A nanobody against an HPt domain-containing protein

A glutamate on one helix of the target, an HPt domain-containing protein, pairs with both a lysine and an arginine of the starting nanobody. Beside it lies a largely nonpolar surface rich in leucine. Every structure and outcome described here comes from prediction, not from measurement.

Target sequence: MADLQWNRDFALEQTGGDEELLEELLELFTISSAGDLEELKAAVAAEDPEEVIKAAHSIKGASASLGIEAIRELALAMEEDARQGSIGVARSRLAELEDLLALVQRI

Starting nanobody: QLQLVESGGGLVQAGGSMRLSCAASGTSSKGLWGWHRQAPGKQRELVAKIGLRSTKIDDSVKGRFTISRDNTKNTVYLQMNSLKVEDTAVYYCAAILSVSNMQRYWGQGTQVTVSS

Structure prediction before any mutation:
Amino acid sequence: MADLQWNRDFALEQTGGDEELLEELLELFTISSAGDLEELKAAVAAEDPEEVIKAAHSIKGASASLGIEAIRELALAMEEDARQGSIGVARSRLAELEDLLALVQRI
Amino acid sequence: QLQLVESGGGLVQAGGSMRLSCAASGTSSKGLWGWHRQAPGKQRELVAKIGLRSTKIDDSVKGRFTISRDNTKNTVYLQMNSLKVEDTAVYYCAAILSVSNMQRYWGQGTQVTVSS
Repeated sequence: MADLQWNRDFALEQTGGDEELLEELLELFTISSAGDLEELKAAVAAEDPEEVIKAAHSIKGASASLGIEAIRELALAMEEDARQGSIGVARSRLAELEDLLALVQRI
Repeated sequence: QLQLVESGGGLVQAGGSMRLSCAASGTSSKGLWGWHRQAPGKQRELVAKIGLRSTKIDDSVKGRFTISRDNTKNTVYLQMNSLKVEDTAVYYCAAILSVSNMQRYWGQGTQVTVSS
């Protein structure tokens, strides 16, 4: 089983203990991250580090808010590599990010 | 700052219809939206919600109420048909517009009164 390293207790605490809000935030995350993933794919195809930074930063921020550590760490690695002018991490690990994002839809 | 503005409430005869609107200012069309209601002395309850992939309608109003959205106007509608006296309540629009904000926004509510 792939592992999101999800800190659910952290995410629930951020909502003030509101389990319904947490479920709705996870749904919103899948919606917004699907859009960011499409932007990331386009940025990789265009070999455009600035657009990789934007898409990865957005995914990182949303995953950090929800305590989804595997996605946050991967997005951070892509963002840091892109800030150095490289899309290598984004290109090589895009499929991994896509798989992790698909797992969020099942929780 | 996000503001949700409900409109369309008022007095209606049993068996009648009414449409509520909820508009958001300064917001994205990507949000999750819902309508809740609270009758006097009762807890606030979900009536309907609409997201990207699905809608949910509470069983008590299924077949009578419909939720829809107009993304070009950032507006969500609740169409209420075959209204009953027990539908009398304050109706609240709610939205979740950003994961980073980690909160549900509420409107001030609009009164719907169904008279027999």

Numbering runs sequentially along each chain and follows no antibody scheme. The glutamate is target Glu24, and its binder partners are Lys49 in the CDR2 loop and Arg104 in CDR3. All changes are made to the binder, and they are carried forward only when a candidate improves on the running best.

The candidate with methionine in place of Val99 is built from the starting design, and it is predicted to be the weaker binder. This CDR3 valine rests against target Leu28, Phe29, Ala62 and Leu66, whereas the methionine version cannot be placed reliably. Both residues are nonpolar, so the patch probably prefers a compact, branched shape to a long, flexible one.

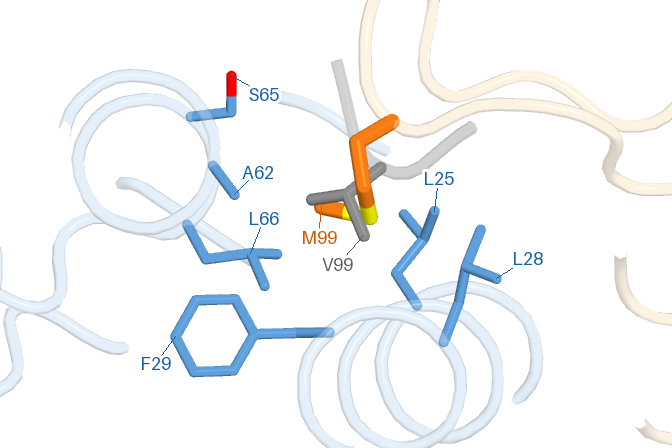
Methionine (orange) in place of Val99 (gray), with target residues including Leu28, Phe29, Ala62 and Leu66 in blue. Dashes in these pictures mark polar contacts in a single prediction; a bond that most other predictions lack is treated as absent in the text.

Serine in place of Gly31, with glycine in place of Met102, is flagged for a predicted loss of affinity. In CDR3, Met102 lies across target Gln14, Leu25, Ser65 and Leu66; glycine only grazes Leu21 and Leu25. In CDR1, the serine finds no lasting partner. Binder Leu32 also leaves target Glu27, and binder Arg104 loses its salt bridge to target Asp18. The missing methionine is a plausible cause, though the changes are not separated.

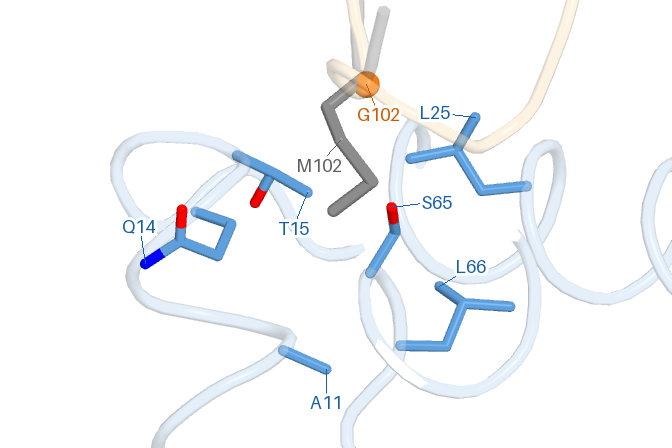
Glycine in place of Met102, with target Gln14, Leu25, Ser65 and Leu66.

With glycine in place of Ser98 and threonine in place of Ser100, affinity is expected to decrease. The contacts of these CDR3 residues do not explain why: position 98 still brushes target Leu25 and Leu28, and position 100 merely adds target Ala62 to its faint contacts with Gly61 and Ser65.

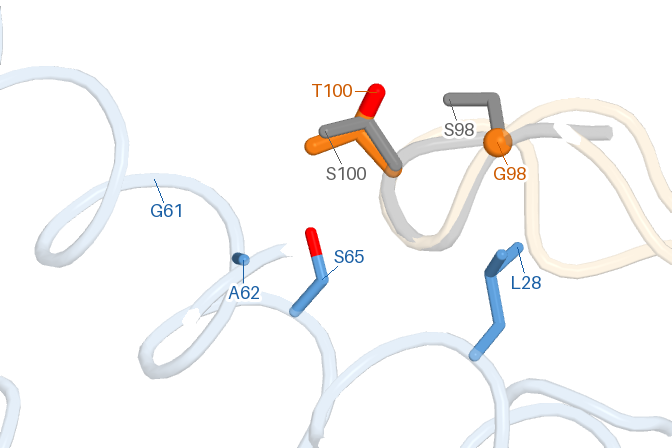
Glycine in place of Ser98 and threonine in place of Ser100, with target Leu28, Gly61, Ala62 and Ser65.

The candidate with serine in place of Gly31 and alanine in place of Val99 is predicted to be by far the weaker binder. No dependable binding arrangement emerges. Alanine may be too small to cover the valine's patch around target Leu28 and Phe29, although the serine may share responsibility.

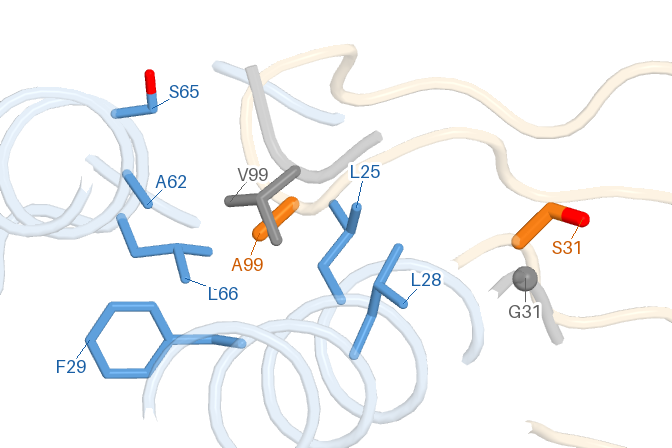
Alanine in place of Val99 and serine in place of Gly31, with target Leu28, Phe29, Ala62 and Leu66.

Glutamine in place of Ile96 is flagged for a large predicted loss of affinity. This CDR3 isoleucine lies against target Leu21 and Glu24, and with glutamine the binder's position becomes uncertain. A polar amide is presumably a poor partner for a leucine and the hydrocarbon stem of a glutamate.

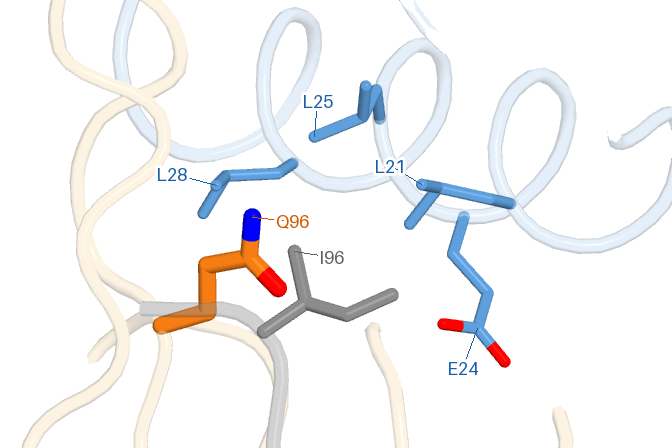
Glutamine in place of Ile96, with target Leu21, Glu24, Leu25 and Leu28.

Given tyrosine in place of Leu32 and serine in place of Arg53, predicted affinity falls. In CDR1, Leu32 meets target Glu24, Glu27 and Leu28; tyrosine gains a hydrogen bond to Glu27 but gives up Glu24. Position 53, in CDR2, only skims the target before and after. The new bond apparently fails to offset the cost of the paired changes.

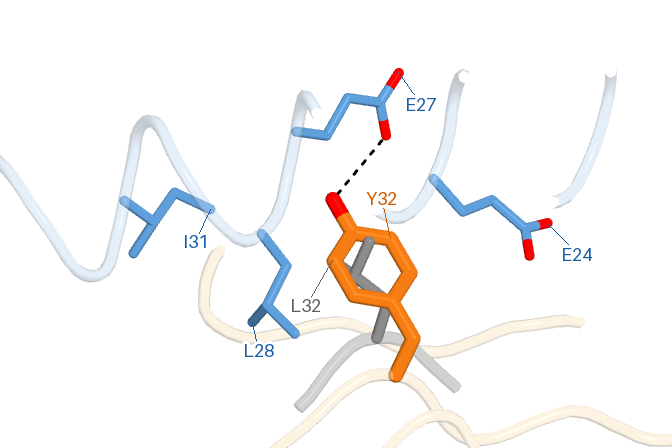
Tyrosine in place of Leu32, with target Glu24, Glu27, Leu28 and Ile31.

The candidate with phenylalanine in place of Ser98 is modelled as a weaker binder than the running best. Serine sits just within reach of target Leu25 and Leu28. A ring might seem to suit those nonpolar neighbours, but no convincing complex results, perhaps because there is too little room.

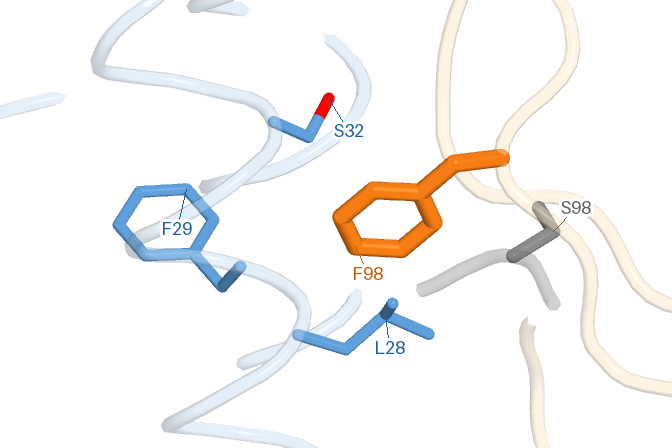
Phenylalanine in place of Ser98, with target Leu28, Phe29 and Ser32.

Tyrosine in place of Arg53, with arginine in place of Met102, registers as about neutral for predicted affinity. Arginine keeps the packing against target Gln14, Leu25 and Ser65, losing Leu66 but adding a hydrogen bond to the Ser65 backbone. Its long stem may stand in for methionine. The tyrosine makes no persistent contact, and binder Leu52 parts from target Ile31. Neither change is kept.

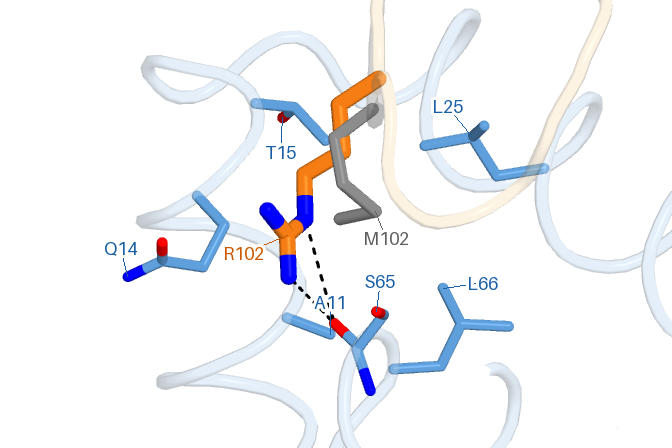
Arginine in place of Met102, with target Gln14, Leu25, Ser65 and Leu66.

With isoleucine in place of Leu32 and glutamate in place of Ser100, affinity is expected to increase. Isoleucine retains target Glu24 and Glu27 but not Leu28. Where serine hardly reaches the target, glutamate settles against target Gly61 and Ala62 and forms a hydrogen bond to the Ala62 backbone. Such small residues leave the helix accessible, which may reward a longer side chain, but neither change can be credited alone. Both enter the running best.

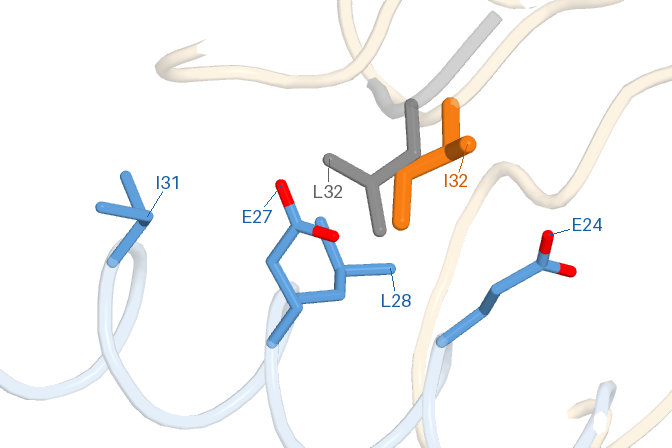
Isoleucine in place of Leu32, with target Glu24, Glu27, Leu28 and Ile31.

The candidate with valine in place of Lys49 is built from this new running best, and it is predicted to be much the weaker binder. Here the lysine forms salt bridges with target Glu20 and Glu24. Valine has neither the charge nor the reach to do so, which probably explains why the binder finds no clear seat.

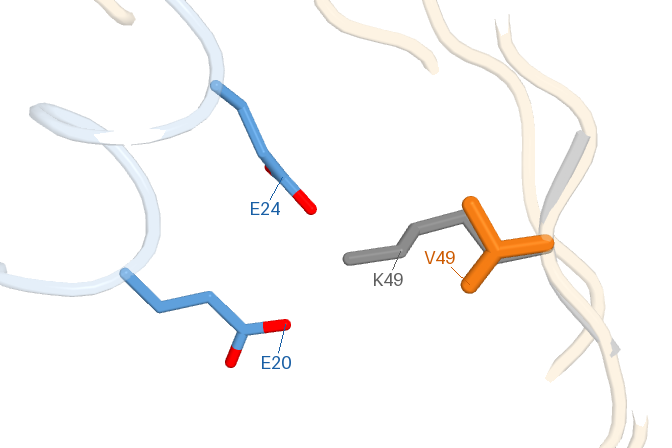
Valine in place of Lys49, laid onto the earlier design's pose, with target Glu20 and Glu24.

Tyrosine in place of Arg53, now by itself, registers no real difference in predicted affinity. In the running best the arginine leans on target Ile31, and tyrosine does likewise. The contact seems to need some hydrocarbon surface more than a charge. Arg53 stays.

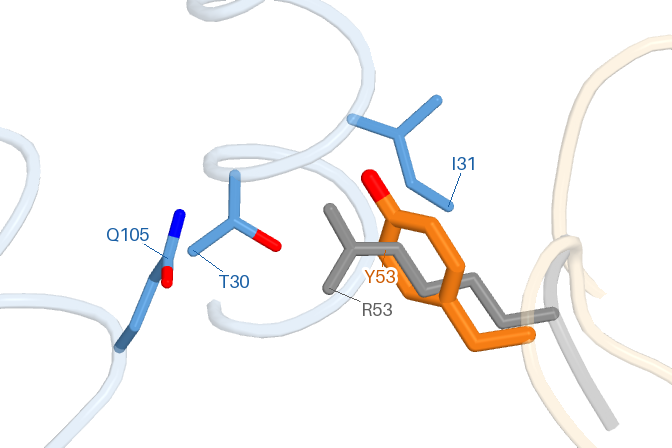
Tyrosine in place of Arg53, with target Thr30, Ile31 and Gln105.

Given asparagine in place of Lys49 and isoleucine in place of Ser98, computed affinity decreases. The binder adopts a different orientation, with asparagine hydrogen-bonded to the backbone of target Thr15 and isoleucine against target Leu28 and Ser32. The lysine's salt bridges are gone, and the new contacts appear not to compensate for the arrangement they replace.

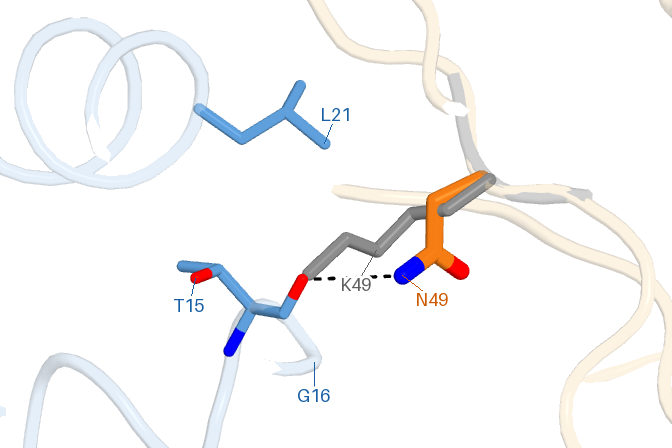
Asparagine in place of Lys49, with the old binder laid onto the new pose beside target Thr15, Gly16 and Leu21.

The candidate with methionine in place of Ile96 and lysine in place of Arg104 is predicted to bind far more weakly. Methionine keeps target Leu21 and trades Glu24 for Leu25. Arginine forms salt bridges with target Asp18 and Glu24 and rests on Leu21, but lysine holds on to nothing despite its equal charge, possibly for want of arginine's broad, flat end. Binder Glu100 and Met102 also lose their packing against target Ala62 and Leu66, respectively. Together, these conservative changes disturb much of CDR3.

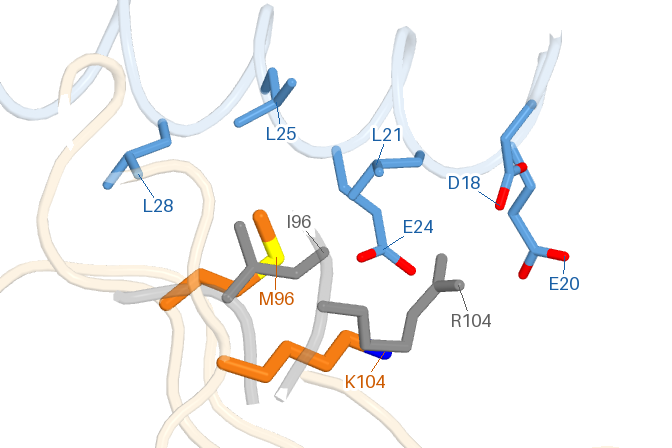
Methionine in place of Ile96 and lysine in place of Arg104, with target Asp18, Leu21, Glu24 and Leu25.

Tyrosine in place of Ser98 is flagged for a predicted loss of affinity. The ring reaches target Leu28, Ser32, Asp36 and Ala62, with a hydrogen bond to Asp36, but the binder shifts. Binder Ile32 moves from target Glu27 to Leu25, and binder Leu52 from target Ile31 to Glu27. Binder Arg53 gains a salt bridge to Glu27, while binder Ile96 loses target Glu24. Making room for the ring seems to cost more than its contacts return.

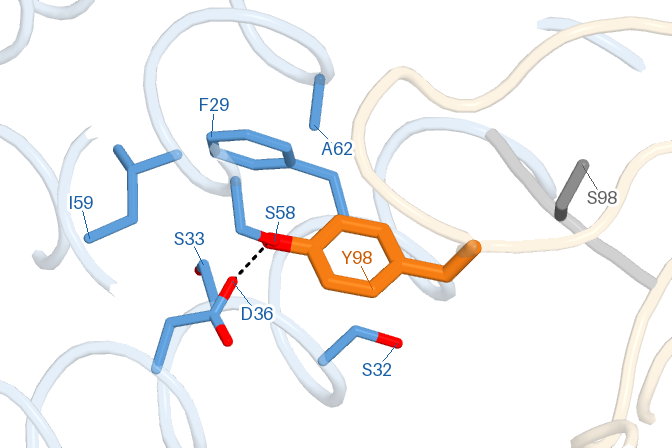
Tyrosine in place of Ser98, with target Phe29, Ser32, Asp36 and Ala62.

With lysine in place of Ile96 and methionine in place of Leu97, affinity is expected to drop steeply. The complex is too uncertain for new contacts to be read. Leu97 has only a glancing contact with target Leu28, so suspicion falls on the charge introduced at position 96 beside target Leu21, though the pairing leaves this unproven.

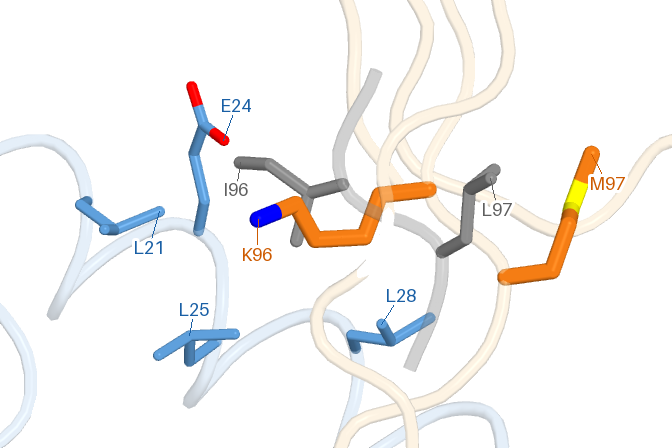
Lysine in place of Ile96 and methionine in place of Leu97, with target Leu21, Glu24, Leu25 and Leu28.

The candidate with leucine in place of Ile32 and isoleucine in place of Ser98 is modelled as a far weaker binder. It has no well-defined position on the target. Leucine at 32 is accommodated in the starting design, so crowding at 98 near target Leu25 and Leu28 is a reasonable guess, but the reversal may contribute too.

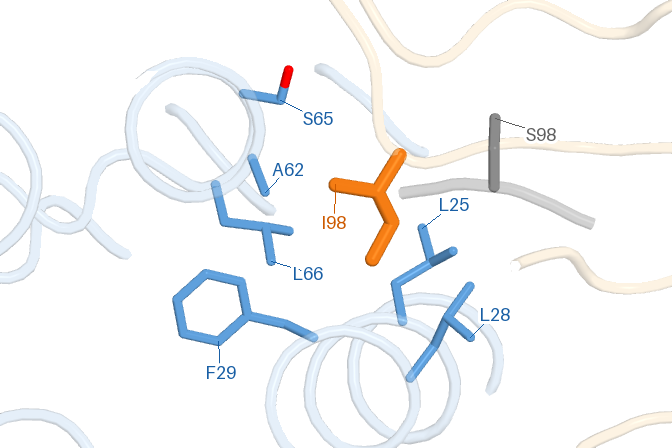
Isoleucine in place of Ser98, with target Leu25, Leu28, Phe29 and Ala62.

Asparagine in place of Gly51 is flagged for a predicted gain in affinity. This CDR2 glycine scarcely meets target Glu27. Asparagine forms a hydrogen bond to it and lies against target Ile31, while binder Ile32 gains contact with target Leu28. A short amide appears to fill unused space and offer the glutamate a donor. The change joins the running best.

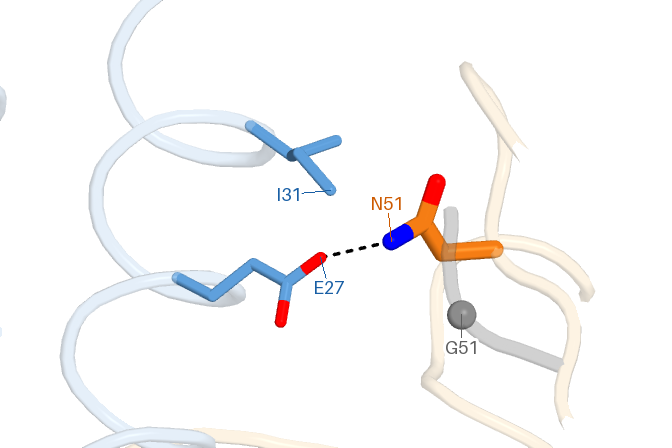
Asparagine in place of Gly51, with target Glu27 and Ile31.

Given tyrosine in place of Gly31, predicted affinity declines. Glycine lightly touches target Leu28, whereas tyrosine finds no stable contact, and binder Ile32 comes away from target Glu27. A side chain here may disturb the shape of CDR1, which would also fit the losses in the candidates carrying serine at this position.

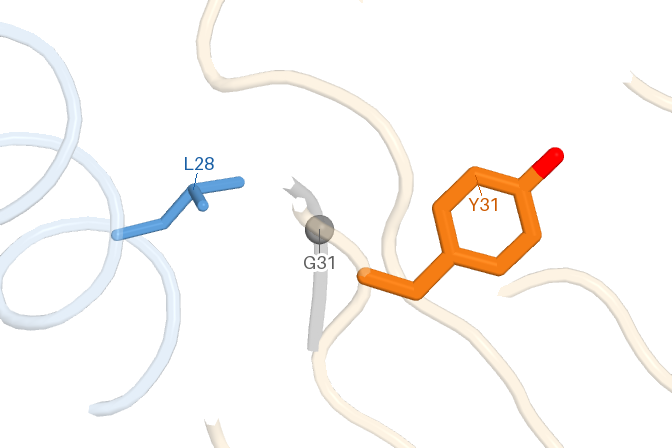
Tyrosine in place of Gly31, with target Leu28.

The best design overall carries isoleucine in place of Leu32, asparagine in place of Gly51 and glutamate in place of Ser100. It is predicted to bind far better than the starting nanobody, and its interface is modelled with moderate confidence.

Final sequence: QLQLVESGGGLVQAGGSMRLSCAASGTSSKGIWGWHRQAPGKQRELVAKINLRSTKIDDSVKGRFTISRDNTKNTVYLQMNSLKVEDTAVYYCAAILSVENMQRYWGQGTQVTVSS

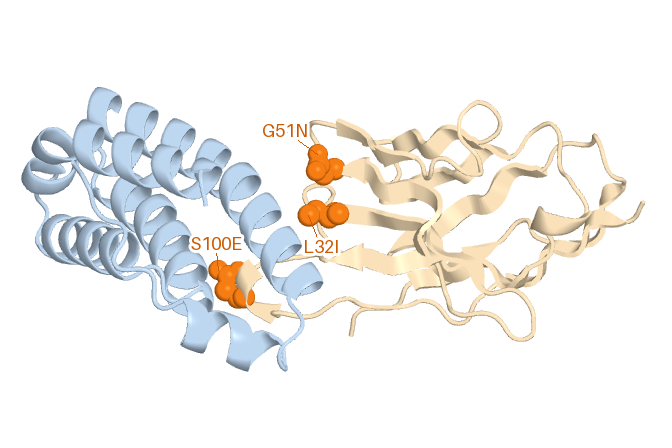
The final complex, with the target in pale blue, the binder in pale orange and the side chains that differ from the start as orange spheres.

The predictions favor a binder that combines positive charge with closely fitted nonpolar side chains. Binder Lys49 and Arg104 answer the acidic region around target Glu24. Branched nonpolar residues suit binder position 96, against target Leu21, and position 99, against target Leu28, Phe29, Ala62 and Leu66. Position 102 appears to need length to span target Gln14, Leu25 and Ser65, supplied by methionine or perhaps arginine.

Around this core, the predictions favor a small hydrogen-bond donor at binder position 51, facing target Glu27, and the combination of Ile32 with Glu100. Position 53 accepts arginine or tyrosine. They argue against bulk at binder positions 31 and 98, polar residues at 96, a resized side chain at 99 and removal of the charge at 49. New contacts appear to help most when the established ones stay in place.